Variants of a nanobody against an ABM domain-containing protein

The starting design is a nanobody modelled against the helices and an adjoining strand of its target, an ABM domain-containing protein from Gammaproteobacteria.

Target sequence: MSNQVFNTVKVQAAPGCSDELGKQLQKIVDTLRELPGCDSYMVDRCPEDDTRWTVSAHWQSEAAMQAHFNCPEVQGFIGLIDSRLANAVDFNSFPIV

Starting nanobody: QLQLVESGGGLVQAGGSLRLSCTASGFILAMGWFRQGPGKEREFVASIFWTDGITYYADSVKGRFTISRDNAKNTLYLQMNSLKSEDTAVYYCATFRRFTLGEYTESDVGYWGKGTRVTVSS

Predicted structure:
């Protein structure tokens, strides 16, 4: 089994915005999923707290994962704060760069 | 592993200027500067989003400090003008992994630089 190369983006919905946030997260992920080297990009709502969302992606290589972070499409996650749909966006990756 | 190398610190008279630089060796969504004065907690100074160049400043430095970046060189800058004794601190370059509205805190930082000392004499 190959090494796992993945990233997560954890997003905290603004009050009253979680359903709309989920729709916007899916739109962002649909775009990012098409980038080179992407095996999967998924959006999951936290079962214990429906205002929290986790976006997860798995990559064929660390190089593909790192390249996608340099793409302007990743700015869609930051835009969730500017549009007031999210209070916080938190990026993590494995392996750590 | 991402590495951050600051430079440009030194001793300067009040009213003077310094320019700090920080070279990054990896992926960047946003970067910023923090500082830690004698006996104080490390505090936010300024940040810049890497792709679109949007900036934020702490109130204590607005109008005196300018943050900028050179995407081609992966280099962050802080132009510090009209320096005051209260600006004496170790200045730290940082990358962010957690994004919120407004000023950032230490808990939002992914990687820290080693710091560069700025001393403002009266």
């Amino acid at each position: 089994m190959s090494n796992q190369v993945f990233n997560t983006v954890k997003v905290q919905a603004a009050p009253g915005c979680s359903d709309e946030l989920g729709k916007q997260l899916q739109k962002i992920v649909d775009t990012l999923r098409e980038l080179p080297g992407c095996d999967s990009y998924m959006v999951d709502r936290c079962p214990e707290d429906d205002t929290r969302w986790t976006v997860s992606a798995h990559w064929q290589s660390e190089a593909a994962m790192q390249a996608h972070f340099n793409c302007p499409e990743v700015q869609g996650f930051i835009g969730l704060i500017d549009s007031r749909l999210a209070n916080a966006v938190d990026f993590n990756s494995f392996p750590i760069v | 592993q991402l590495q951050l190398v600051e430079s440009g610190g030194g001793l300067v008279q009040a009213g003077g200027s310094l320019r700090l630089s920080c070279t990054a060796s990896g992926f960047i969504l946003a970067m910023g500067w923090f500082r830690q004065g004698p006996g104080k907690e490390r505090e936010f100074v300024a940040s810049i989003f890497w792709t679109d160049g949007i900036t934020y400043y702490a109130d204590s430095v607005k109008g005196r400090f300018t943050i900028s970046r050179d995407n081609a060189k992966n280099t962050l800058y802080l132009q510090m003008n009209s320096l005051k004794s209260e600006d004496t601190a170790v200045y730290y370059c940082a990358t962010f992994r957690r994004f919120t509205l407004g000023e950032y805190t230490e808990s939002d930082v992914g990687y820290w630089g080693k710091g560069t000392r700025v001393t403002v004499s009266s």

Numbering is sequential along each chain, not by an antibody scheme. Binder R97 and F99 form backbone hydrogen bonds with target strand residues F91 and V89, while binder R97 and R98 both meet target D90. Binder F27, F49, T51 and L101 lie against the helical side of the site, L29 touches target F91, and binder Q1 and Y111 reach the target's last residue, V97. All structures are computed, and each outcome reflects a predicted interface score that no experiment has confirmed.

1. Problem: Binder F99 rests against target I78 and F91, and its backbone bonds to target V89. What does F99I do? Solution: The variant is predicted to bind better and becomes the parent sequence. I99 keeps I78 and the backbone bond but gives up F91, while binder F49 gains target I81. The smaller hydrophobic side chain may let its neighbours settle against the helix.

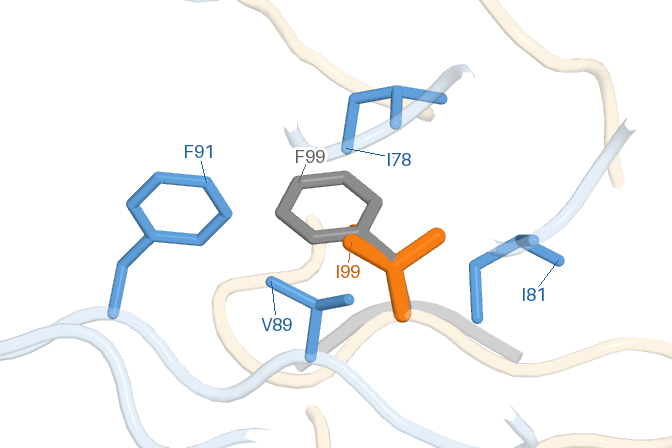
F99I near target I78, I81, V89 and F91, with the old side chain gray, the new one orange and the target's residues blue. Each close-up shows one of several predicted models, with close polar atoms joined by dashes; the text counts only contacts that most of the models share.

2. Problem: Binder F27 lies against target F69, and binder I54 only grazes target D82. How do F27Q and I54R fare together? Solution: The predicted effect is negative, so the parent sequence stays. Q27 touches target N70 instead of F69, R54 forms a salt bridge with D82, and contact with target I81 passes from binder F49 to I99. Losing the aromatic pairing may outweigh the new bridge, though neither mutation is isolated.

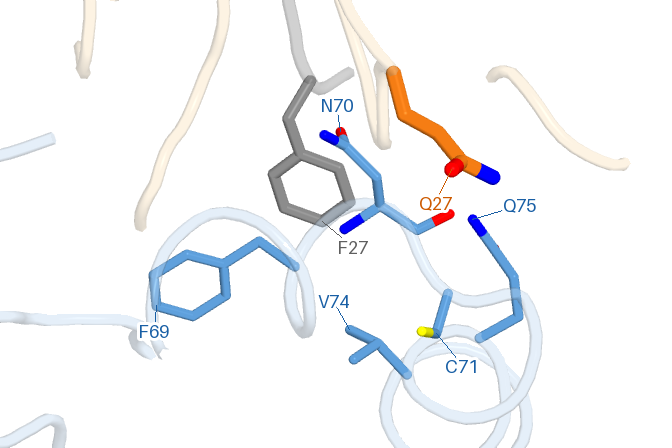
F27Q beside target F69, N70 and V74.

3. Problem: Binder R98 leans on target D90, while binder I99 touches target I78 and bonds to the V89 backbone. What follows from R98Y with I99V? Solution: This pair is far inferior by the score and is dropped. The nanobody cannot be placed reliably, so its new contacts are unknown. The lost charge, the shorter hydrophobic side chain or both could be responsible.

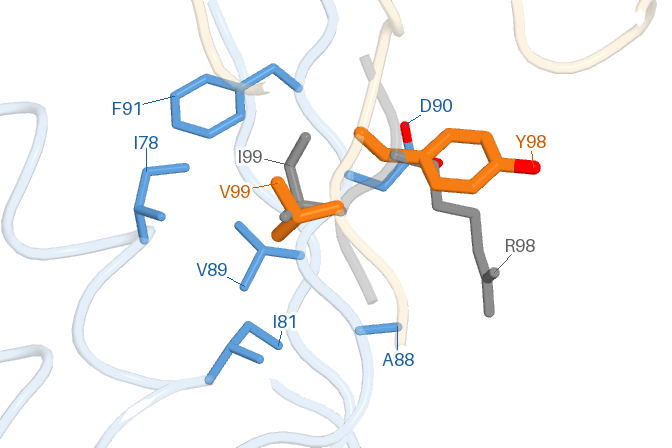
R98Y and I99V near target I78, V89, D90 and F91.

4. Problem: R98Q puts a neutral, polar side chain where the binder's arginine meets target D90. How does it compare? Solution: It is predicted to bind far worse than the parent sequence, and no dependable pose emerges. Glutamine can still donate hydrogen bonds, which suggests that arginine's charge or reach matters beside the acidic D90.

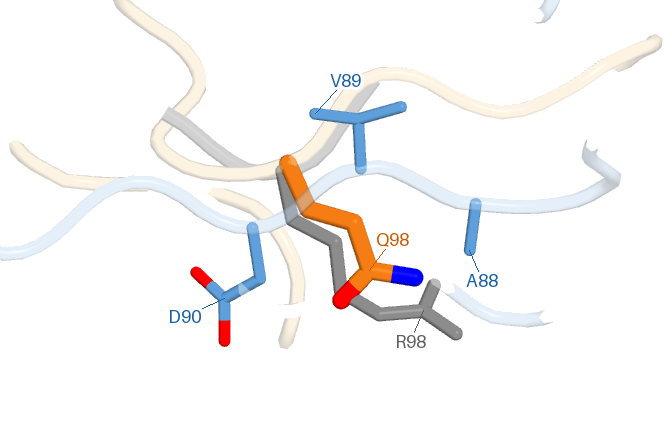
R98Q beside target A88, V89 and D90.

5. Problem: What happens when R98W replaces the same binder arginine, next to target D90, with a broad aromatic ring system? Solution: The predicted effect is strongly negative, and R98 stays. The binding geometry becomes uncertain, leaving no contacts to interpret. Bulk apparently cannot stand in for a flexible, positively charged side chain.

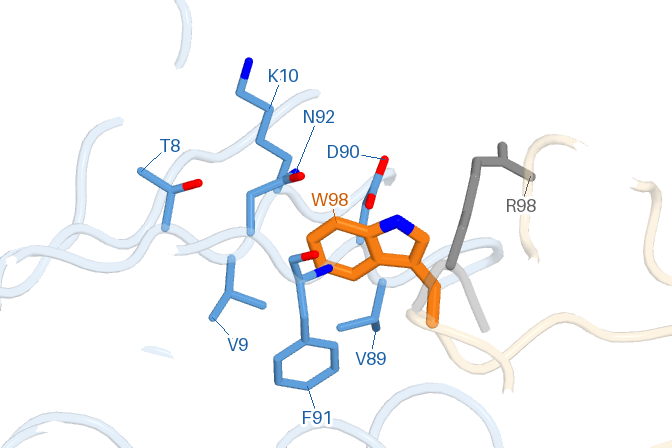
R98W laid onto the earlier design's pose, near target T8, K10, D90 and N92.

6. Problem: Binder F49 touches target I78, I81 and D82, and binder D52 sits near the like charge of D82. What is the effect of F49R with D52G? Solution: By the score, the variant is about level with the parent sequence, which is retained. R49 keeps I78 and forms a salt bridge with D82, while G52 has no lasting target contact. Binder I99 gains target I81, but binder T51 loses its hydrogen bond to target Q75. Better charge matching may be offset by a looser loop around the glycine.

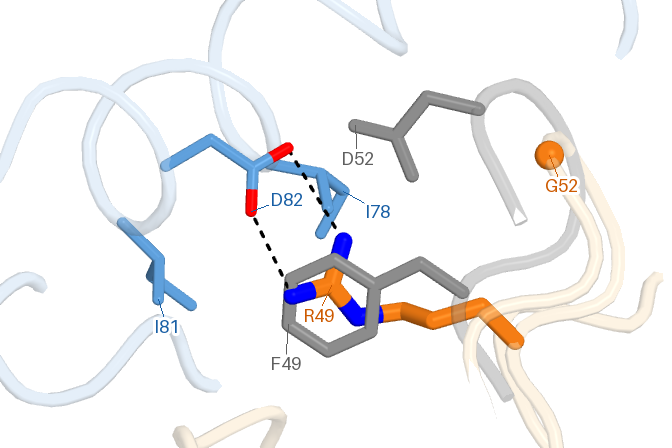
F49R and D52G near target I78, I81 and D82.

7. Problem: D52Y exchanges the binder's negative charge near target D82 for a neutral aromatic group. Which way does the prediction move? Solution: The variant is predicted to bind worse and is set aside. Y52 hydrogen-bonds to the backbone of target Q75 and touches target I78 and G79, while binder I54 takes over the D82 contact from F49. These added contacts do not explain the decline.

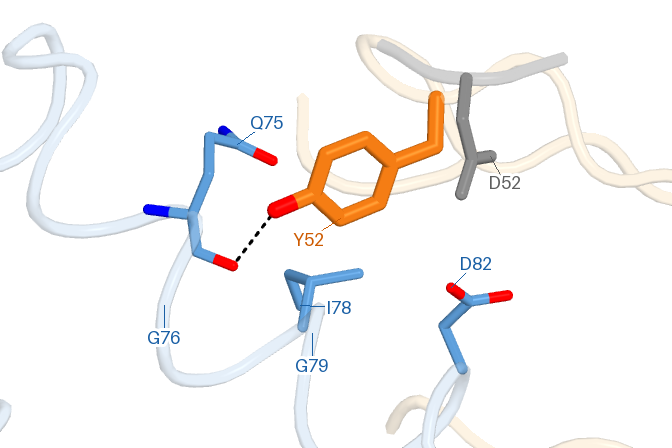
D52Y beside target Q75, I78, G79 and D82.

8. Problem: Binder R98 contacts target D90 from between two residues that pair with the target's strand. What does R98P do? Solution: Proline is far inferior by the score, and the complex has no trustworthy arrangement. Besides removing the charge, proline restricts the backbone and may disturb the pairing on either side.

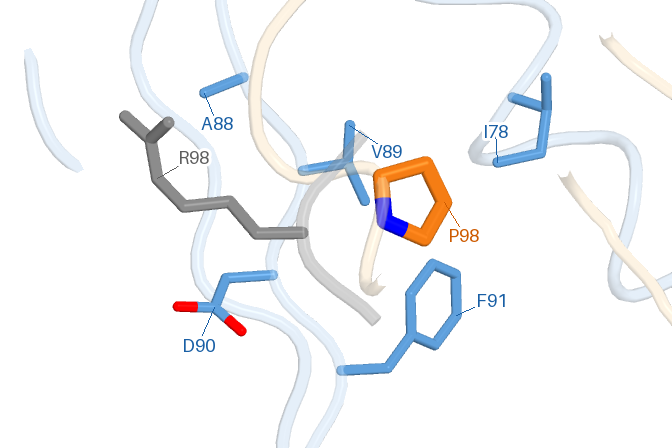
R98P laid onto the earlier design's pose, near target V89, D90 and F91.

9. Problem: Binder R97 makes a salt bridge with target D90 and a backbone bond with target F91, and binder R98 also touches D90. How does R97K with R98L perform? Solution: Predicted binding is far worse, so both arginines stay. The pose is too uncertain to read. One lysine seems unable to replace two arginines around D90, although the cost cannot be divided between the mutations.

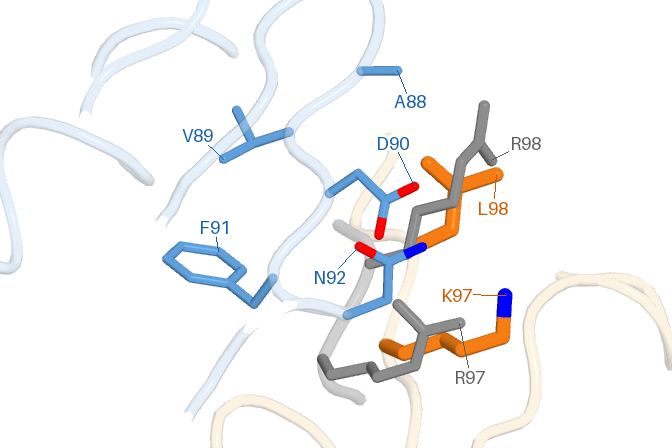
R97K and R98L along target V89, D90, F91 and N92.

10. Problem: R97Y changes only the binder residue that bridges to target D90 and pairs with the F91 backbone. What results? Solution: The predicted effect is large and negative, and the mutation is discarded. Y97 keeps the backbone bond and lies against target D90 and N92, but the salt bridge is gone. That charge pair is therefore likely to be a major contribution of R97.

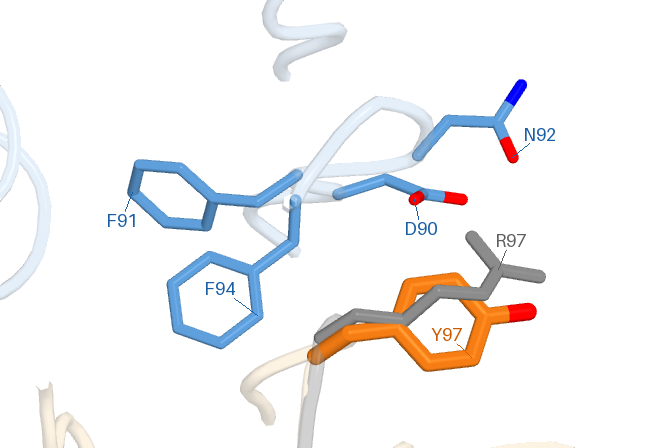
R97Y near target D90, F91, N92 and F94.

11. Problem: Binder R98 adjoins target D90, while binder Y111 touches target V97 and hydrogen-bonds to its backbone. What comes of R98K with Y111R? Solution: The variant is inferior by the score and is not kept. K98 still meets D90, but R111 makes no consistent target contact, and binder F49 loses target I81 and D82. The decline is milder than with neutral replacements at 98, consistent with a role for charge, though either mutation could cause it.

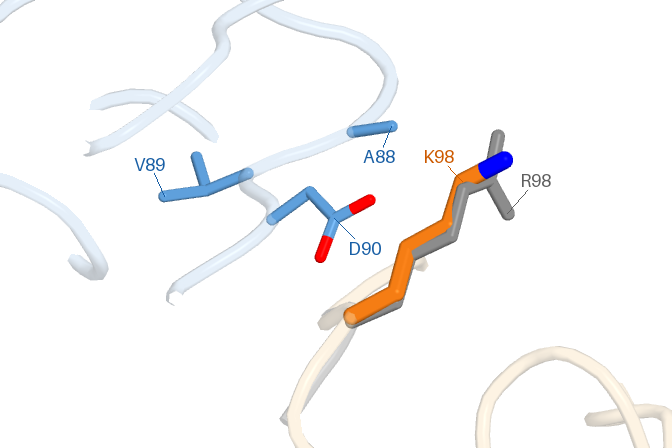
R98K beside target A88, V89 and D90.

12. Problem: R97N and R98F put an amide and a phenyl ring in place of the two binder arginines at target D90. How does this variant rank? Solution: It is predicted to bind far worse than the parent sequence. No reliable placement is found, plausibly because neither position now complements the aspartate's charge.

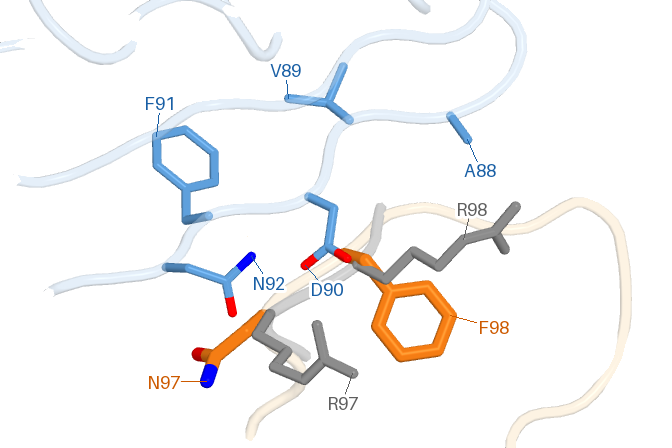
R97N and R98F along target V89, D90, F91 and N92.

13. Problem: Binder F49 contacts target I78, I81 and D82, whereas binder Y104 has no persistent target contact. What does F49R with Y104P do? Solution: The pair is superior by the score, and both mutations join I99 in the parent sequence. R49 trades the hydrophobic contacts for a salt bridge with D82, and P104 stays off the interface. The bridge may help, or proline may steady the loop. Since F49R with D52G makes little difference, arginine alone cannot be given the credit.

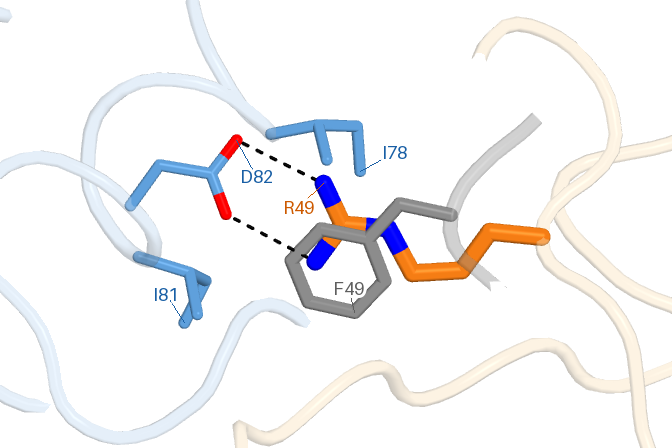
F49R beside target I78, I81 and D82.

14. Problem: In the new parent sequence, binder R98 still rests on target D90. What is the effect of R98Y by itself? Solution: The predicted effect is strongly negative, and the nanobody's position is again unresolved. Tyrosine thus carries a heavy cost even without I99V, probably in part through the missing charge.

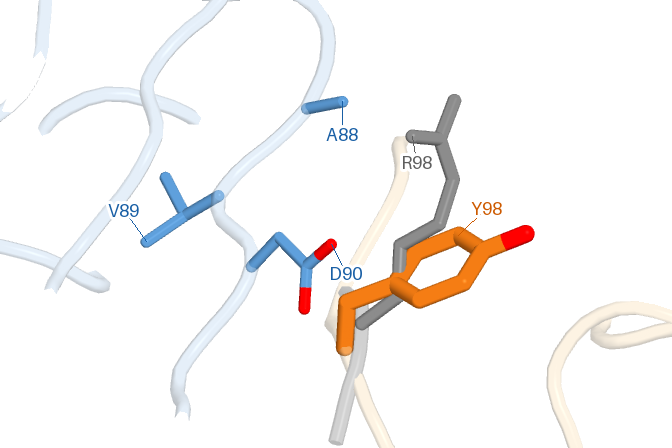
R98Y near target A88, V89 and D90.

15. Problem: R98L alone offers target D90 a branched hydrocarbon in place of the binder's arginine. How does it fare? Solution: Leucine is far inferior by the score, and the parent sequence stands. L98 still touches D90, so contact alone seems insufficient. A nonpolar group offers a carboxylate no electrostatic partner.

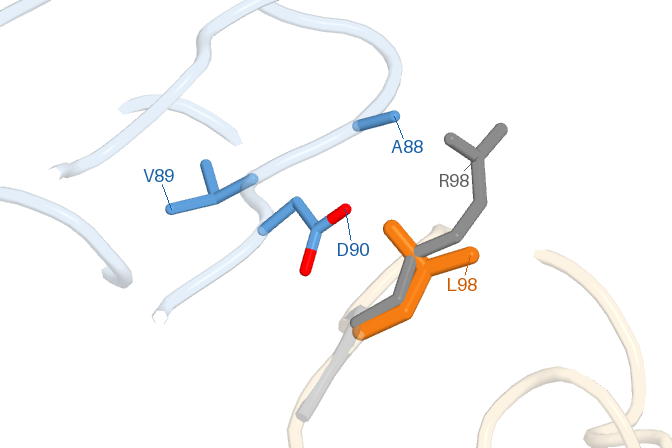
R98L beside target A88, V89 and D90.

16. Problem: What if R98H replaces the binder arginine against target D90 with a small polar ring? Solution: The variant is predicted to bind far worse, so R98 remains. H98 hydrogen-bonds to D90 and binder I99 gains target I81, neither of which accounts for the loss. Histidine is shorter and mostly uncharged at neutral pH, so it may lack arginine's attraction to D90.

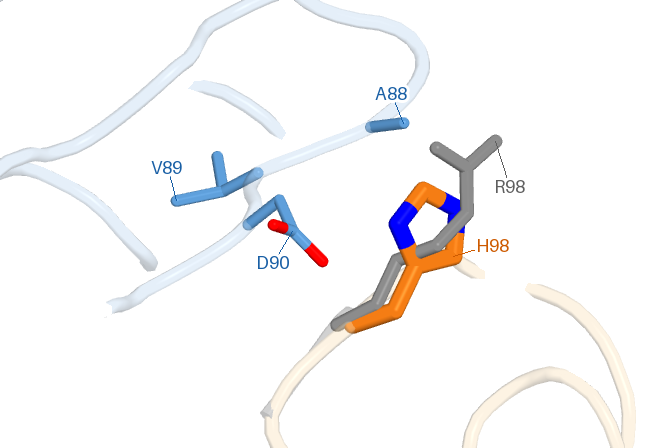
R98H next to target A88, V89 and D90.

17. Problem: Binder I99 touches target I78 and V89 and bonds to the V89 backbone, while binder T100 sits against target A88. What do I99T and T100Y do together? Solution: Their predicted effect is strongly negative, and neither is kept. T99 retains only the backbone bond, and Y100 still meets A88. Binder F27 gains target F91 and binder R49 gains target I78. Lost hydrophobic packing at 99 is a plausible cause, but the tyrosine's bulk may also contribute.

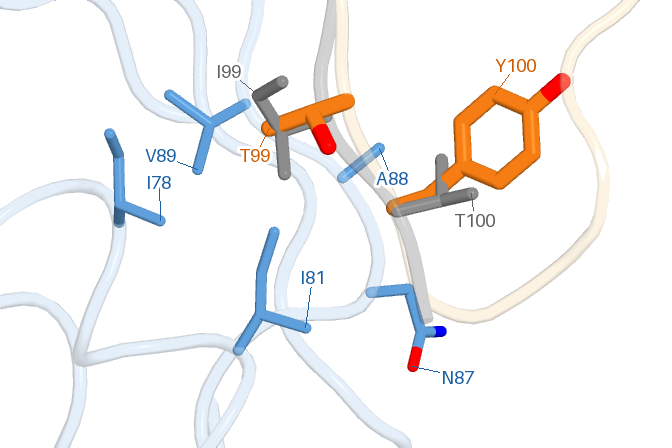
I99T and T100Y near target I78, I81, A88 and V89.

18. Problem: Binder L29 touches target I78 and F91, and binder I99 touches target I78 and V89. How does L29F with I99F compare? Solution: The variant is predicted to bind better and becomes the parent sequence. F29 reaches target F69 and V74 as well as I78 and F91, while F99 meets I78 and F91 and keeps the backbone bond to V89. Binder F27 gains target N70, and binder T51 loses its hydrogen bond to target Q75. Because isoleucine outranks phenylalanine at 99 in variant 1, fuller packing by F29 is the likelier source, but the mutations may act together.

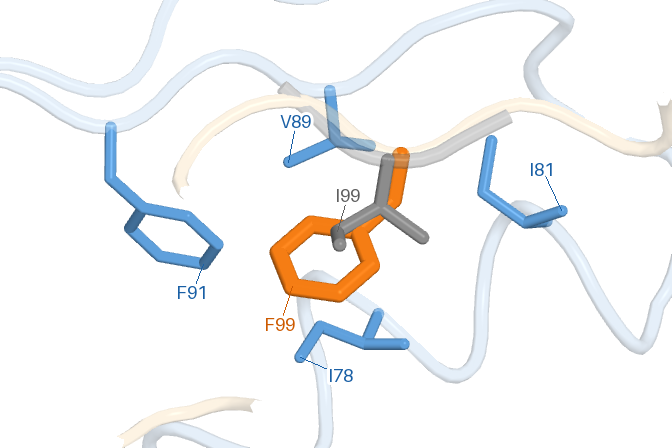
I99F near target I78, I81, V89 and F91.

Variant 18 is the best overall and is predicted to bind far better than the starting design. It carries L29F, F49R and Y104P, with position 99 back at phenylalanine.

Final nanobody: QLQLVESGGGLVQAGGSLRLSCTASGFIFAMGWFRQGPGKEREFVASIRWTDGITYYADSVKGRFTISRDNAKNTLYLQMNSLKSEDTAVYYCATFRRFTLGEPTESDVGYWGKGTRVTVSS

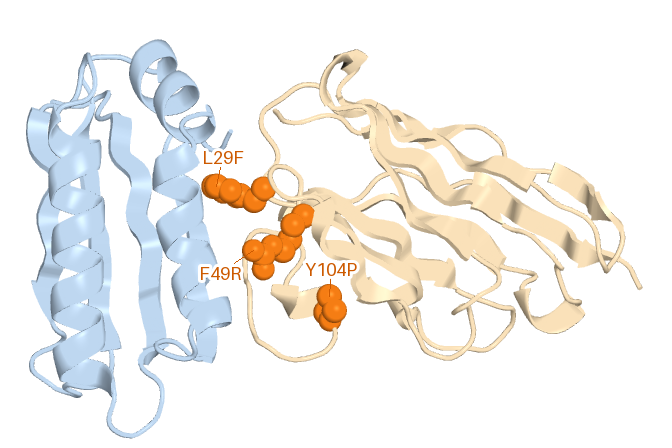
The whole final complex, with the target pale blue, the binder pale orange and the side chains that differ from the start as orange spheres.

Against this target, the predictions favor a binder that pairs its backbone at 97 and 99 with target F91 and V89 and presents arginines at 97 and 98 to target D90. They favor a substantial hydrophobic side chain at binder 99, isoleucine or phenylalanine, against target I78. In the best model, binder F27 and F29 cover the patch formed by target F69, V74, I78 and F91. Binder R49, favored together with P104, bridges to target D82, and binder Y111 holds the target's end at I96 and V97.

Above all, the predictions argue against neutral replacements at binder 97 or 98, even those that still touch target D90. They also disfavor tyrosine at binder 52 and, on the weaker evidence of paired mutations, polar residues at 27 or 99 and arginine at 111. An added salt bridge or hydrogen bond does not by itself ensure better predicted binding.